User: What is the target?

Expert: It is a small CPxCG-related zinc finger protein from the archaeal family Haloarculaceae, or possibly one domain of it.

User: The target sequence is: MSETCAKCGDSPAPRELNPPFDWTDYLREERDFGPPIGAVWIPLCPDCYFDADHLKESVNSLAMGDDDTRKKIQADSEDFLDSLDLDALIDDAMR

The starting design, an 82-residue minibinder, is: SPAARRAFFVRLDLIGVALVERAKAPGVSAEERARIARELEREFEAELDRYVREYADDDPSLRQDFVNYRRNVVLYILRANQ

Structure prediction before any mutation:
């Protein structure tokens, strides 16, 4: 059975996004997410994966960006991460 | 195997958390953050070497995920407390 999308709840969510450390640190610090984060990949439906992957690439590219751009990408990341169903992340990690 | 790959990244995350915490400590200089980043690179390379040897598994997709994750954590350490 396909997983459920951690963002929107739709099935199937056949893809799993490998989060950058920025995102795992946020989940650990701000959402009290307890499992070892390196084991948590984010199951997403195709549409949500596309959007999240673009945001992840922005995070990975921003090491060389200015401070205002980094702040915006951080805010966009937090909006995405705040929307996630953490039970779906845990279920995926335990499978 | 998927389970072995996940366990590998769990070990990387544990290493990263410890070193990031050191980099975030009050008073840590940019020079010290650079030293911590080099330590992370050594630790991550050691973990990859152990994984490849243990599972006889040198998957290009694993290496790409490893390189991207390492780059991200190195850069996170270098910009800590900025």
């Amino acid at each position: 059975m396909s997983e459920t999308c951690a963002k929107c709840g739709d099935s199937p969510a056949p893809r799993e996004l490998n989060p950058p450390f920025d995102w795992t640190d946020y989940l650990r610090e701000e959402r009290d997410f307890g499992p070892p984060i390196g084991a948590v990949w984010i199951p997403l439906c195709p549409d949500c994966y596309f959007d999240a992957d673009h945001l992840k690439e922005s995070v990975n590219s921003l090491a060389m960006g200015d401070d205002d751009t980094r702040k915006k990408i951080q805010a966009d990341s937090e909006d995405f991460l705040d929307s996630l169903d953490l039970d779906a992340l845990i279920d995926d990690a335990m499978r | 195997s998927p389970a072995a790959r996940r366990a590998f990244f769990v070990r990387l995350d544990l290493i990263g958390v410890a070193l990031v915490e050191r980099a975030k400590a009050p008073g840590v200089s940019a020079e010290e953050r650079a030293r911590i980043a080099r330590e992370l690179e050594r630790e991550f390379e050691a973990e990859l070497d152990r994984y490849v040897r243990e599972y006889a598994d040198d998957d290009p997709s694993l290496r790409q995920d490893f390189v991207n994750y390492r780059r991200n954590v190195v850069l996170y350490i270098l910009r800590a407390n900025q």

Where does it sit?

Expert: Its first and third helices face a target helix carrying F21, D22, D25 and R28, along with loop residues such as P20, P36 and A39. The site mixes nonpolar surface with charged groups. All structures here are computed, and every verdict on binding is a prediction from a modeled interface, not a measurement. Each mutant is compared with the reference, the best design so far.

User: What does Y76E do in the binder's third helix?

Expert: It is predicted to diminish binding. Y76 lies against the target's F21, D22 and D25 and hydrogen-bonds to D25. The mutant cannot be placed reliably, but glutamate plausibly offers less to F21 and repels the aspartates.

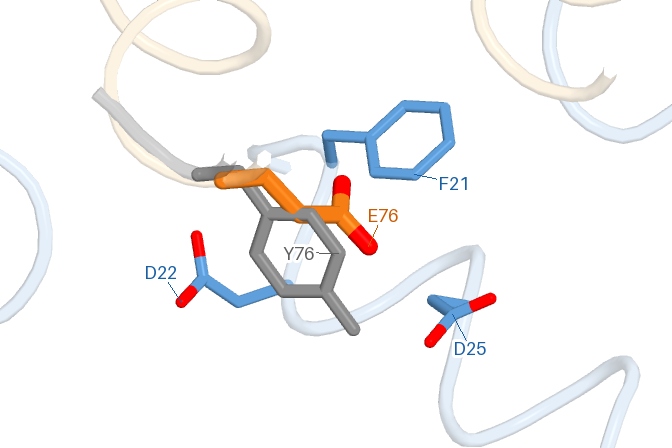
Y76E overlaid on the reference pose near target F21, D22 and D25, with the old side chain gray, the new one orange and target residues blue. Each close-up shows one of several predicted models, with close polar atoms joined by dashes; the discussion ignores those that don't recur across predictions.

User: How about V20Y with Y69V?

Expert: The pair is inferior by the score. Binder V20 rests on the target's F21, which binder Y69 only grazes. Enlarging one and shrinking the other may spoil that fit, but the pose is uncertain and neither replacement can be singled out.

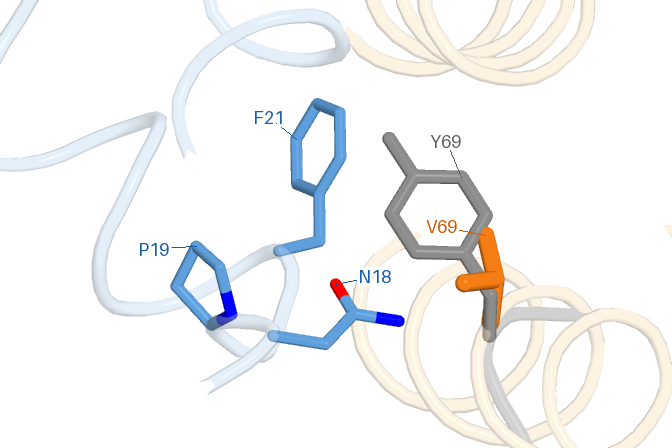
Y69V overlaid on the reference pose, with target N18, P19 and F21.

User: And N72Y?

Expert: It is expected to be a weaker binder. N72 sits against the target's P20, where a bulky ring may not fit, though there is no dependable pose to confirm that.

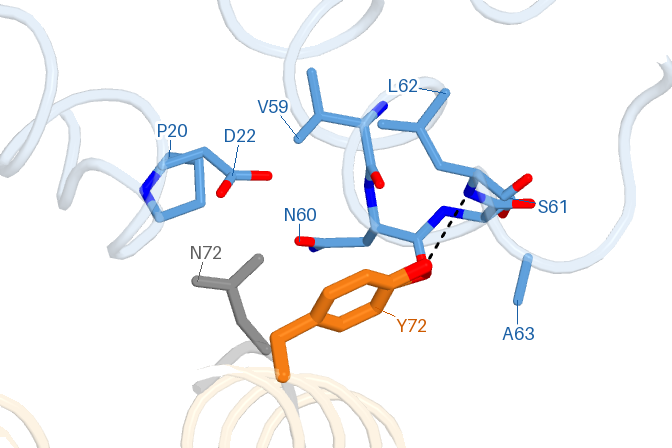
N72Y with target P20, D22 and V59 through A63.

User: What happens with V73G?

Expert: It is a predicted loss. V73 contacts the target's F21. The mutant's placement is uncertain, but glycine removes that nonpolar side chain and tends to loosen helices.

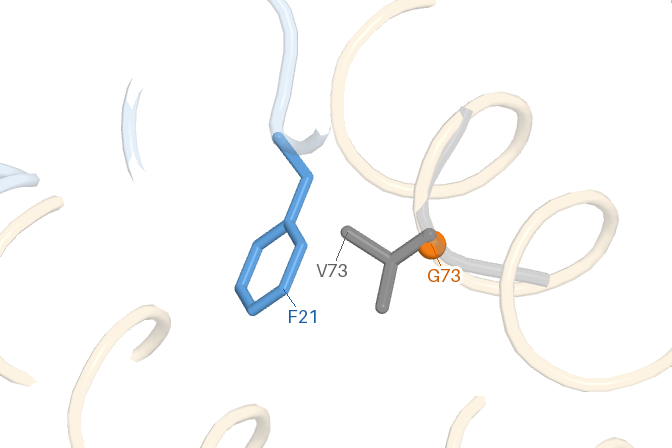
V73G overlaid on the reference pose beside target F21.

User: What about Y69V with N72K?

Expert: The combination is predicted to be deleterious. It shrinks the side chain near the target's F21 and puts a long, charged one by its P20. No reliable pose emerges, and either replacement could be responsible.

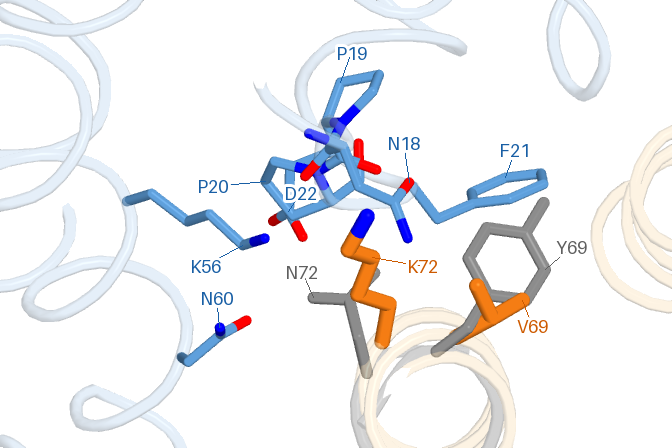
N72K and Y69V overlaid on the reference pose, with target N18 through D22, K56 and N60.

User: What does E21N do in the first helix?

Expert: It is predicted to be neutral, so the reference stays. Binder E21 lies near the target's like-charged E29, whereas asparagine makes no lasting contact. Binder R79 also picks up the target's L62. The apparent repulsion seems to cost little.

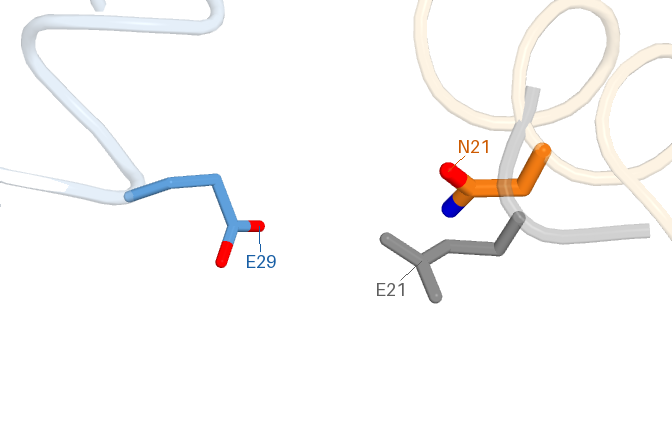
E21N beside target E29.

User: And V17Y together with N72Y?

Expert: This mutant is inferior by the score. Binder V17 only brushes the target's F21 and R28, and the new pose is unreliable. Since N72Y alone is already a predicted loss, we learn only that V17Y does not rescue it.

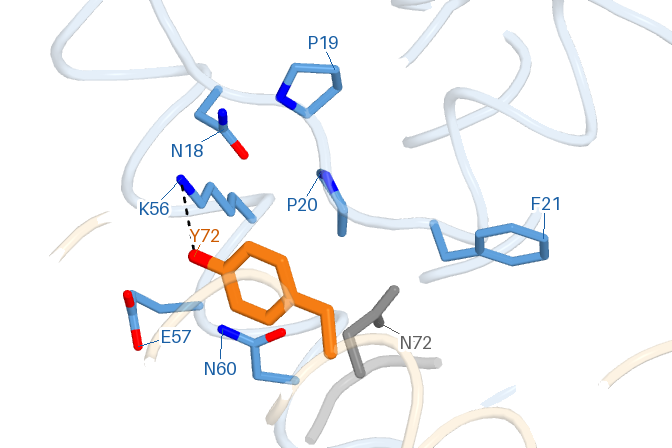
N72Y with target N18 through F21, K56, E57 and N60.

User: How does D13Y with L75N fare?

Expert: It is a predicted gain and becomes the reference. D13 forms a salt bridge with the target's R28 and touches its I37 and G38; Y13 instead lies against its F21, T24, R28 and P35. Binder Y69 also settles onto target F21, while binder Y76 stops packing against target D25. Position 75 has no persistent contact either way, so the broad tyrosine ring is the likelier cause, though it is not isolated.

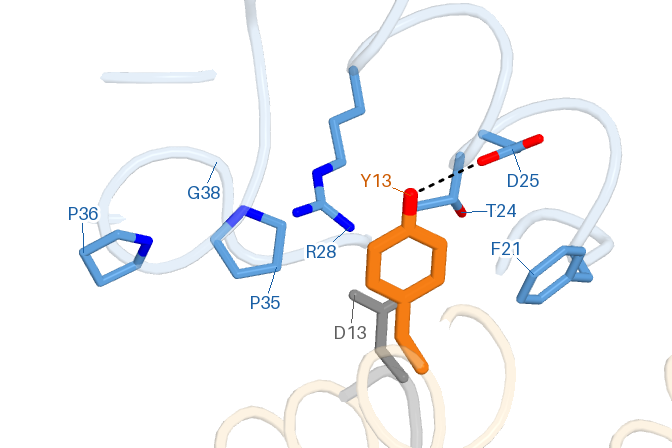
D13Y with target F21, T24, D25, R28, P35, P36 and G38.

User: What about R6M with Y13E?

Expert: Together they are predicted to diminish binding. R6 pairs with the target's E16 and D92, while methionine merely skims its A39. E13 keeps target T24 and forms a salt bridge with R28, but gives up F21 and P35. Either loss may matter, and binder R5 reaching target W41 does not compensate.

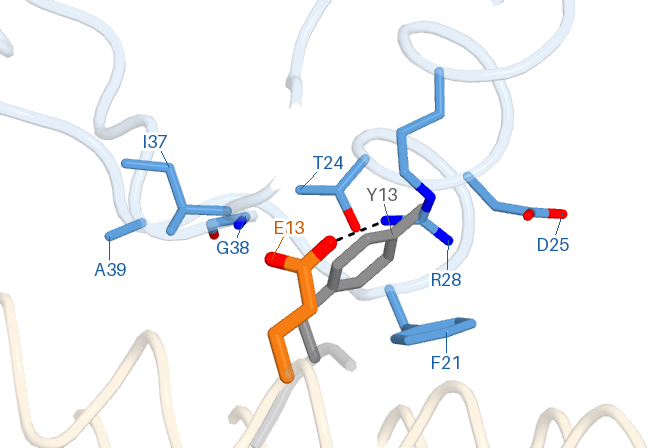
Y13E with target F21, T24, D25, R28 and I37 through A39.

User: And Y13R alone?

Expert: It is about level by the score, so Y13 stays. Arginine leaves the tyrosine's patch to lie against the target's P19, G38 and W41, hydrogen-bonding to N18 and the backbone of G38 and V40. Binder R6 and V10 also gain contact with target W41. The new contacts seem to offset the lost ones.

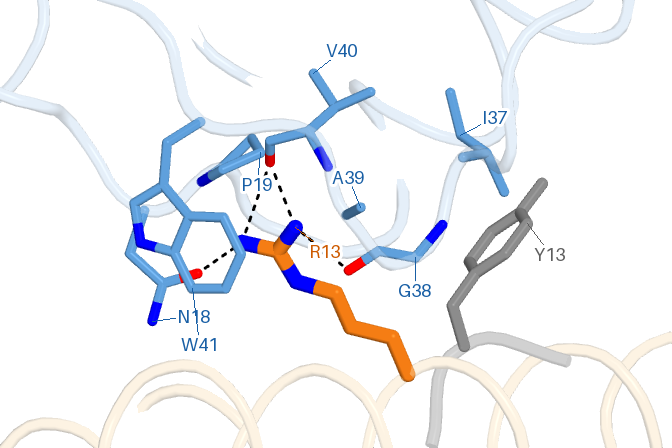
Y13R with target N18, P19 and I37 through W41.

User: What do N72I and R79N do together?

Expert: They bring a large predicted loss. In this reference, N72 touches the target's P20 and hydrogen-bonds to its D22 and F21 backbone, while R79 pairs with its D22 and touches L62. Isoleucine's side chain cannot hydrogen-bond and asparagine has no charge, so both may contribute, but the mutant has no trustworthy pose.

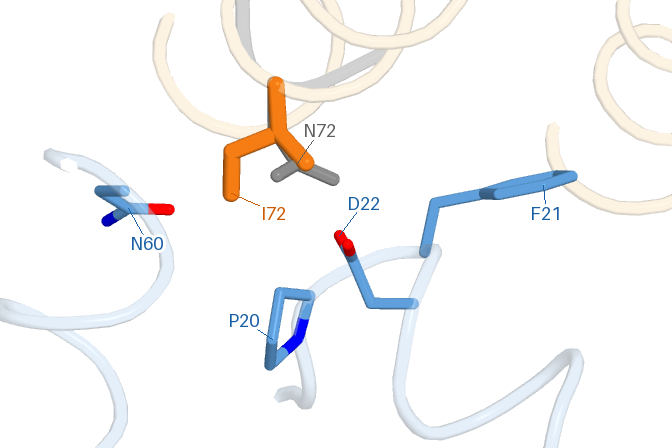
N72I overlaid on the reference pose, with target P20, F21, D22 and N60.

User: How about E21R?

Expert: It is predicted to be deleterious. Reversing the charge trades a like-charged neighbor, the target's E29, for another, its R28. Binder Y13 also loses target R28 and P35, which may outweigh binder R6 gaining target W41.

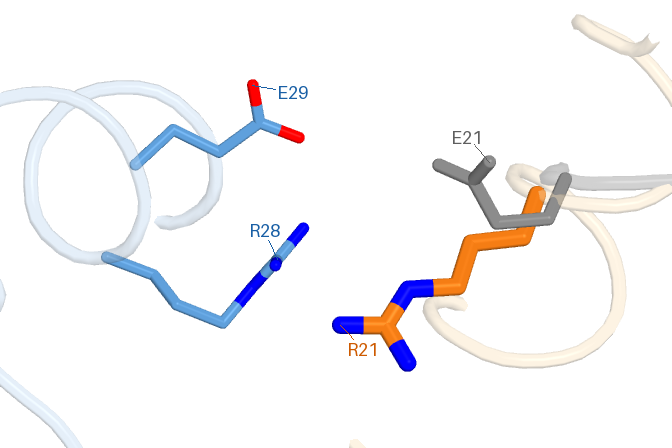
E21R with target R28 and E29.

User: And R79W?

Expert: This is expected to be a weaker binder. Tryptophan gives up arginine's contacts with the target's D22 and L62 and finds no stable partner. Binder Y13 again loses target R28 and P35. These losses seem to outweigh binder R6 and Y76 gaining contact with target W41 and D25, respectively.

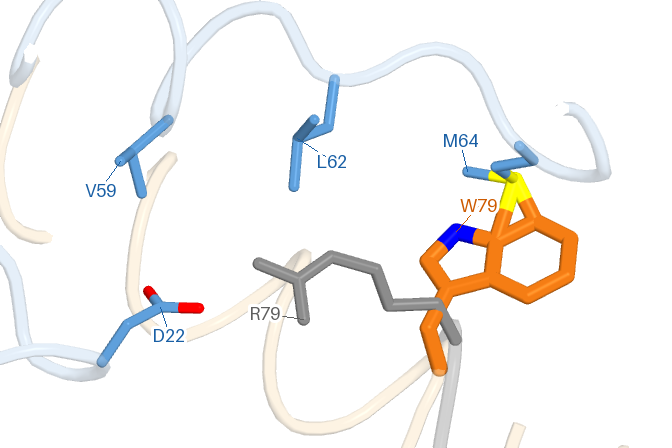
R79W with target D22, V59, L62 and M64.

User: What does P2R do at the start of the first helix?

Expert: It is predicted to boost binding and is carried forward. Proline has no lasting contact, whereas R2 forms salt bridges with the target's E16 and D92 and hydrogen-bonds to the backbone of its D92 and R95. It also lies against R95 despite their like charges, and binder R6 gains target W41. A long, positive side chain appears well suited to this acidic patch.

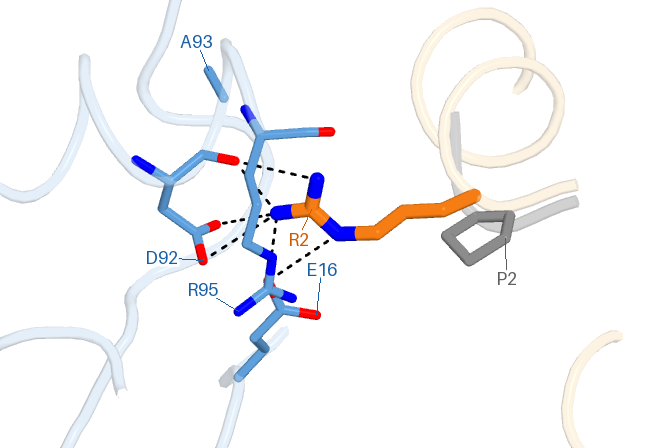
P2R with target E16, D92, A93 and R95.

User: What if R2L follows?

Expert: That is a predicted loss. Leucine keeps none of arginine's contacts with the target's E16, D92 and R95. This suggests that arginine's charge and reach matter, beyond simply removing proline.

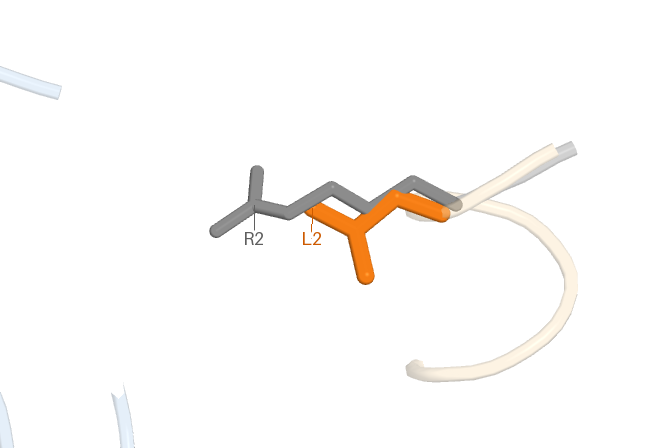
R2L with the old binder overlaid on the new pose and no target residue close enough to draw.

User: How does Y76L fare?

Expert: It is superior by the score and becomes the reference. Leucine still rests on the target's F21 and D22 but drops tyrosine's hydrogen bond to D25, and binder R79 now lies near the target's like-charged R70. These contacts do not explain the gain, though a compact, uncharged side chain may fit better than tyrosine or glutamate.

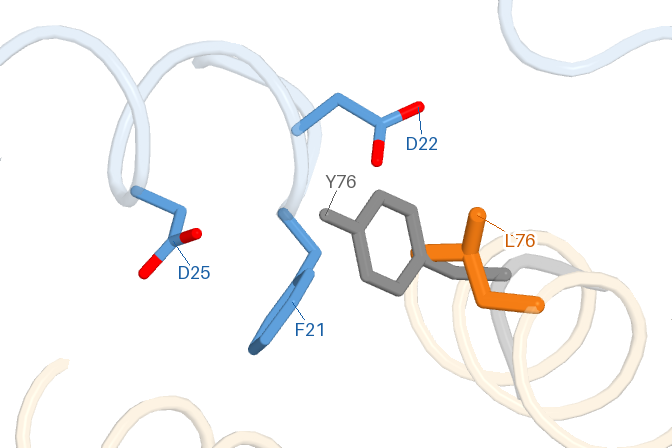
Y76L with target F21, D22 and D25.

User: And R79Y?

Expert: It is predicted to be strongly deleterious. R79's only notable neighbor here is the target's R70, an apparently unfavorable pairing, and the mutant cannot be placed with confidence. The contacts leave the loss unexplained.

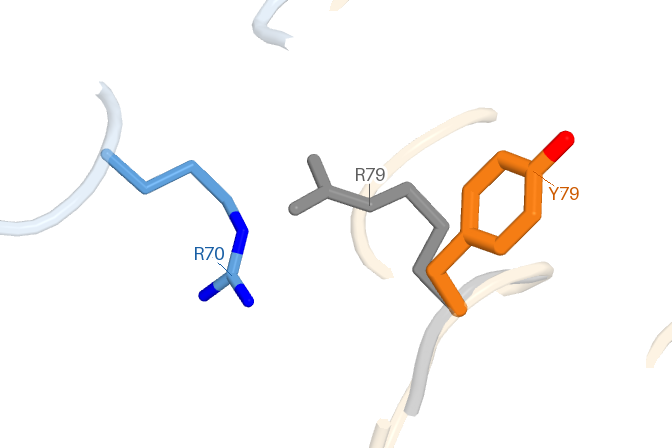
R79Y overlaid on the reference pose near target R70.

User: What about Y69R with R79Y?

Expert: The pair is far inferior by the score. Y69 lies against the target's P20 and F21; R69 keeps F21 and hydrogen-bonds to its N18 and P19 backbone. Binder Y79 touches target A63. Despite some new contacts elsewhere, binder Y13, V20 and D65 lose target P35, F21 and N18, respectively. R79Y alone is already a large predicted loss, so the effect of Y69R is unclear.

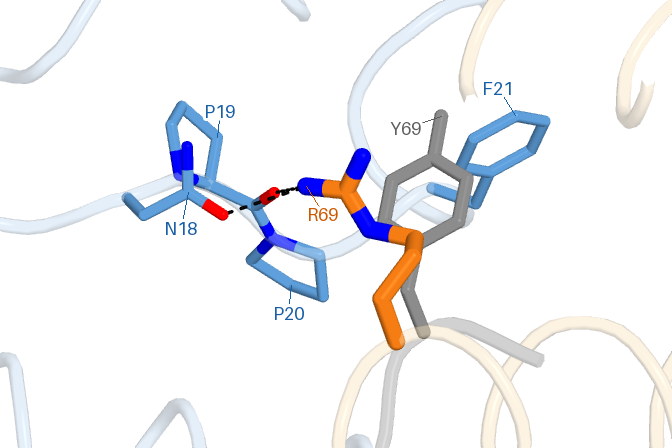
Y69R with target N18, P19, P20 and F21.

User: Which design is best overall?

Expert: The one carrying P2R, D13Y, L75N and Y76L. It is far superior to the start by the score, and its interface is modeled with confidence.

Its sequence is: SRAARRAFFVRLYLIGVALVERAKAPGVSAEERARIARELEREFEAELDRYVREYADDDPSLRQDFVNYRRNVVNLILRANQ

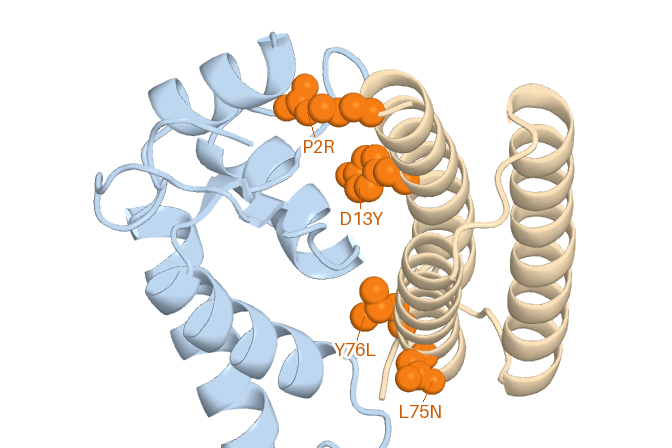
The final complex, with the target pale blue, the binder pale orange and side chains that differ from the start as orange spheres.

User: What does this target want from a binder?

Expert: The predictions favor a nonpolar cradle around the target's F21, formed by binder Y13, V17, V20, Y69, V73 and L76. At binder position 76, leucine is preferred to tyrosine. At position 13, tyrosine spans the target's F21, T24 and P35 and finally hydrogen-bonds to its D25 and R28, although arginine scores similarly through other contacts.

They also favor positive charge facing the target's E16 and D92, supplied by binder R2 and R6, with the clearest evidence for R2. Binder N72 is worth keeping as a small polar group that hydrogen-bonds to the target's F21 backbone. So is binder R79, although its final contacts do not show why.

On the binder, the predictions argue against leucine at position 2, arginine at 21, tyrosine at 72, glycine at 73, glutamate at 76, and tryptophan or tyrosine at 79.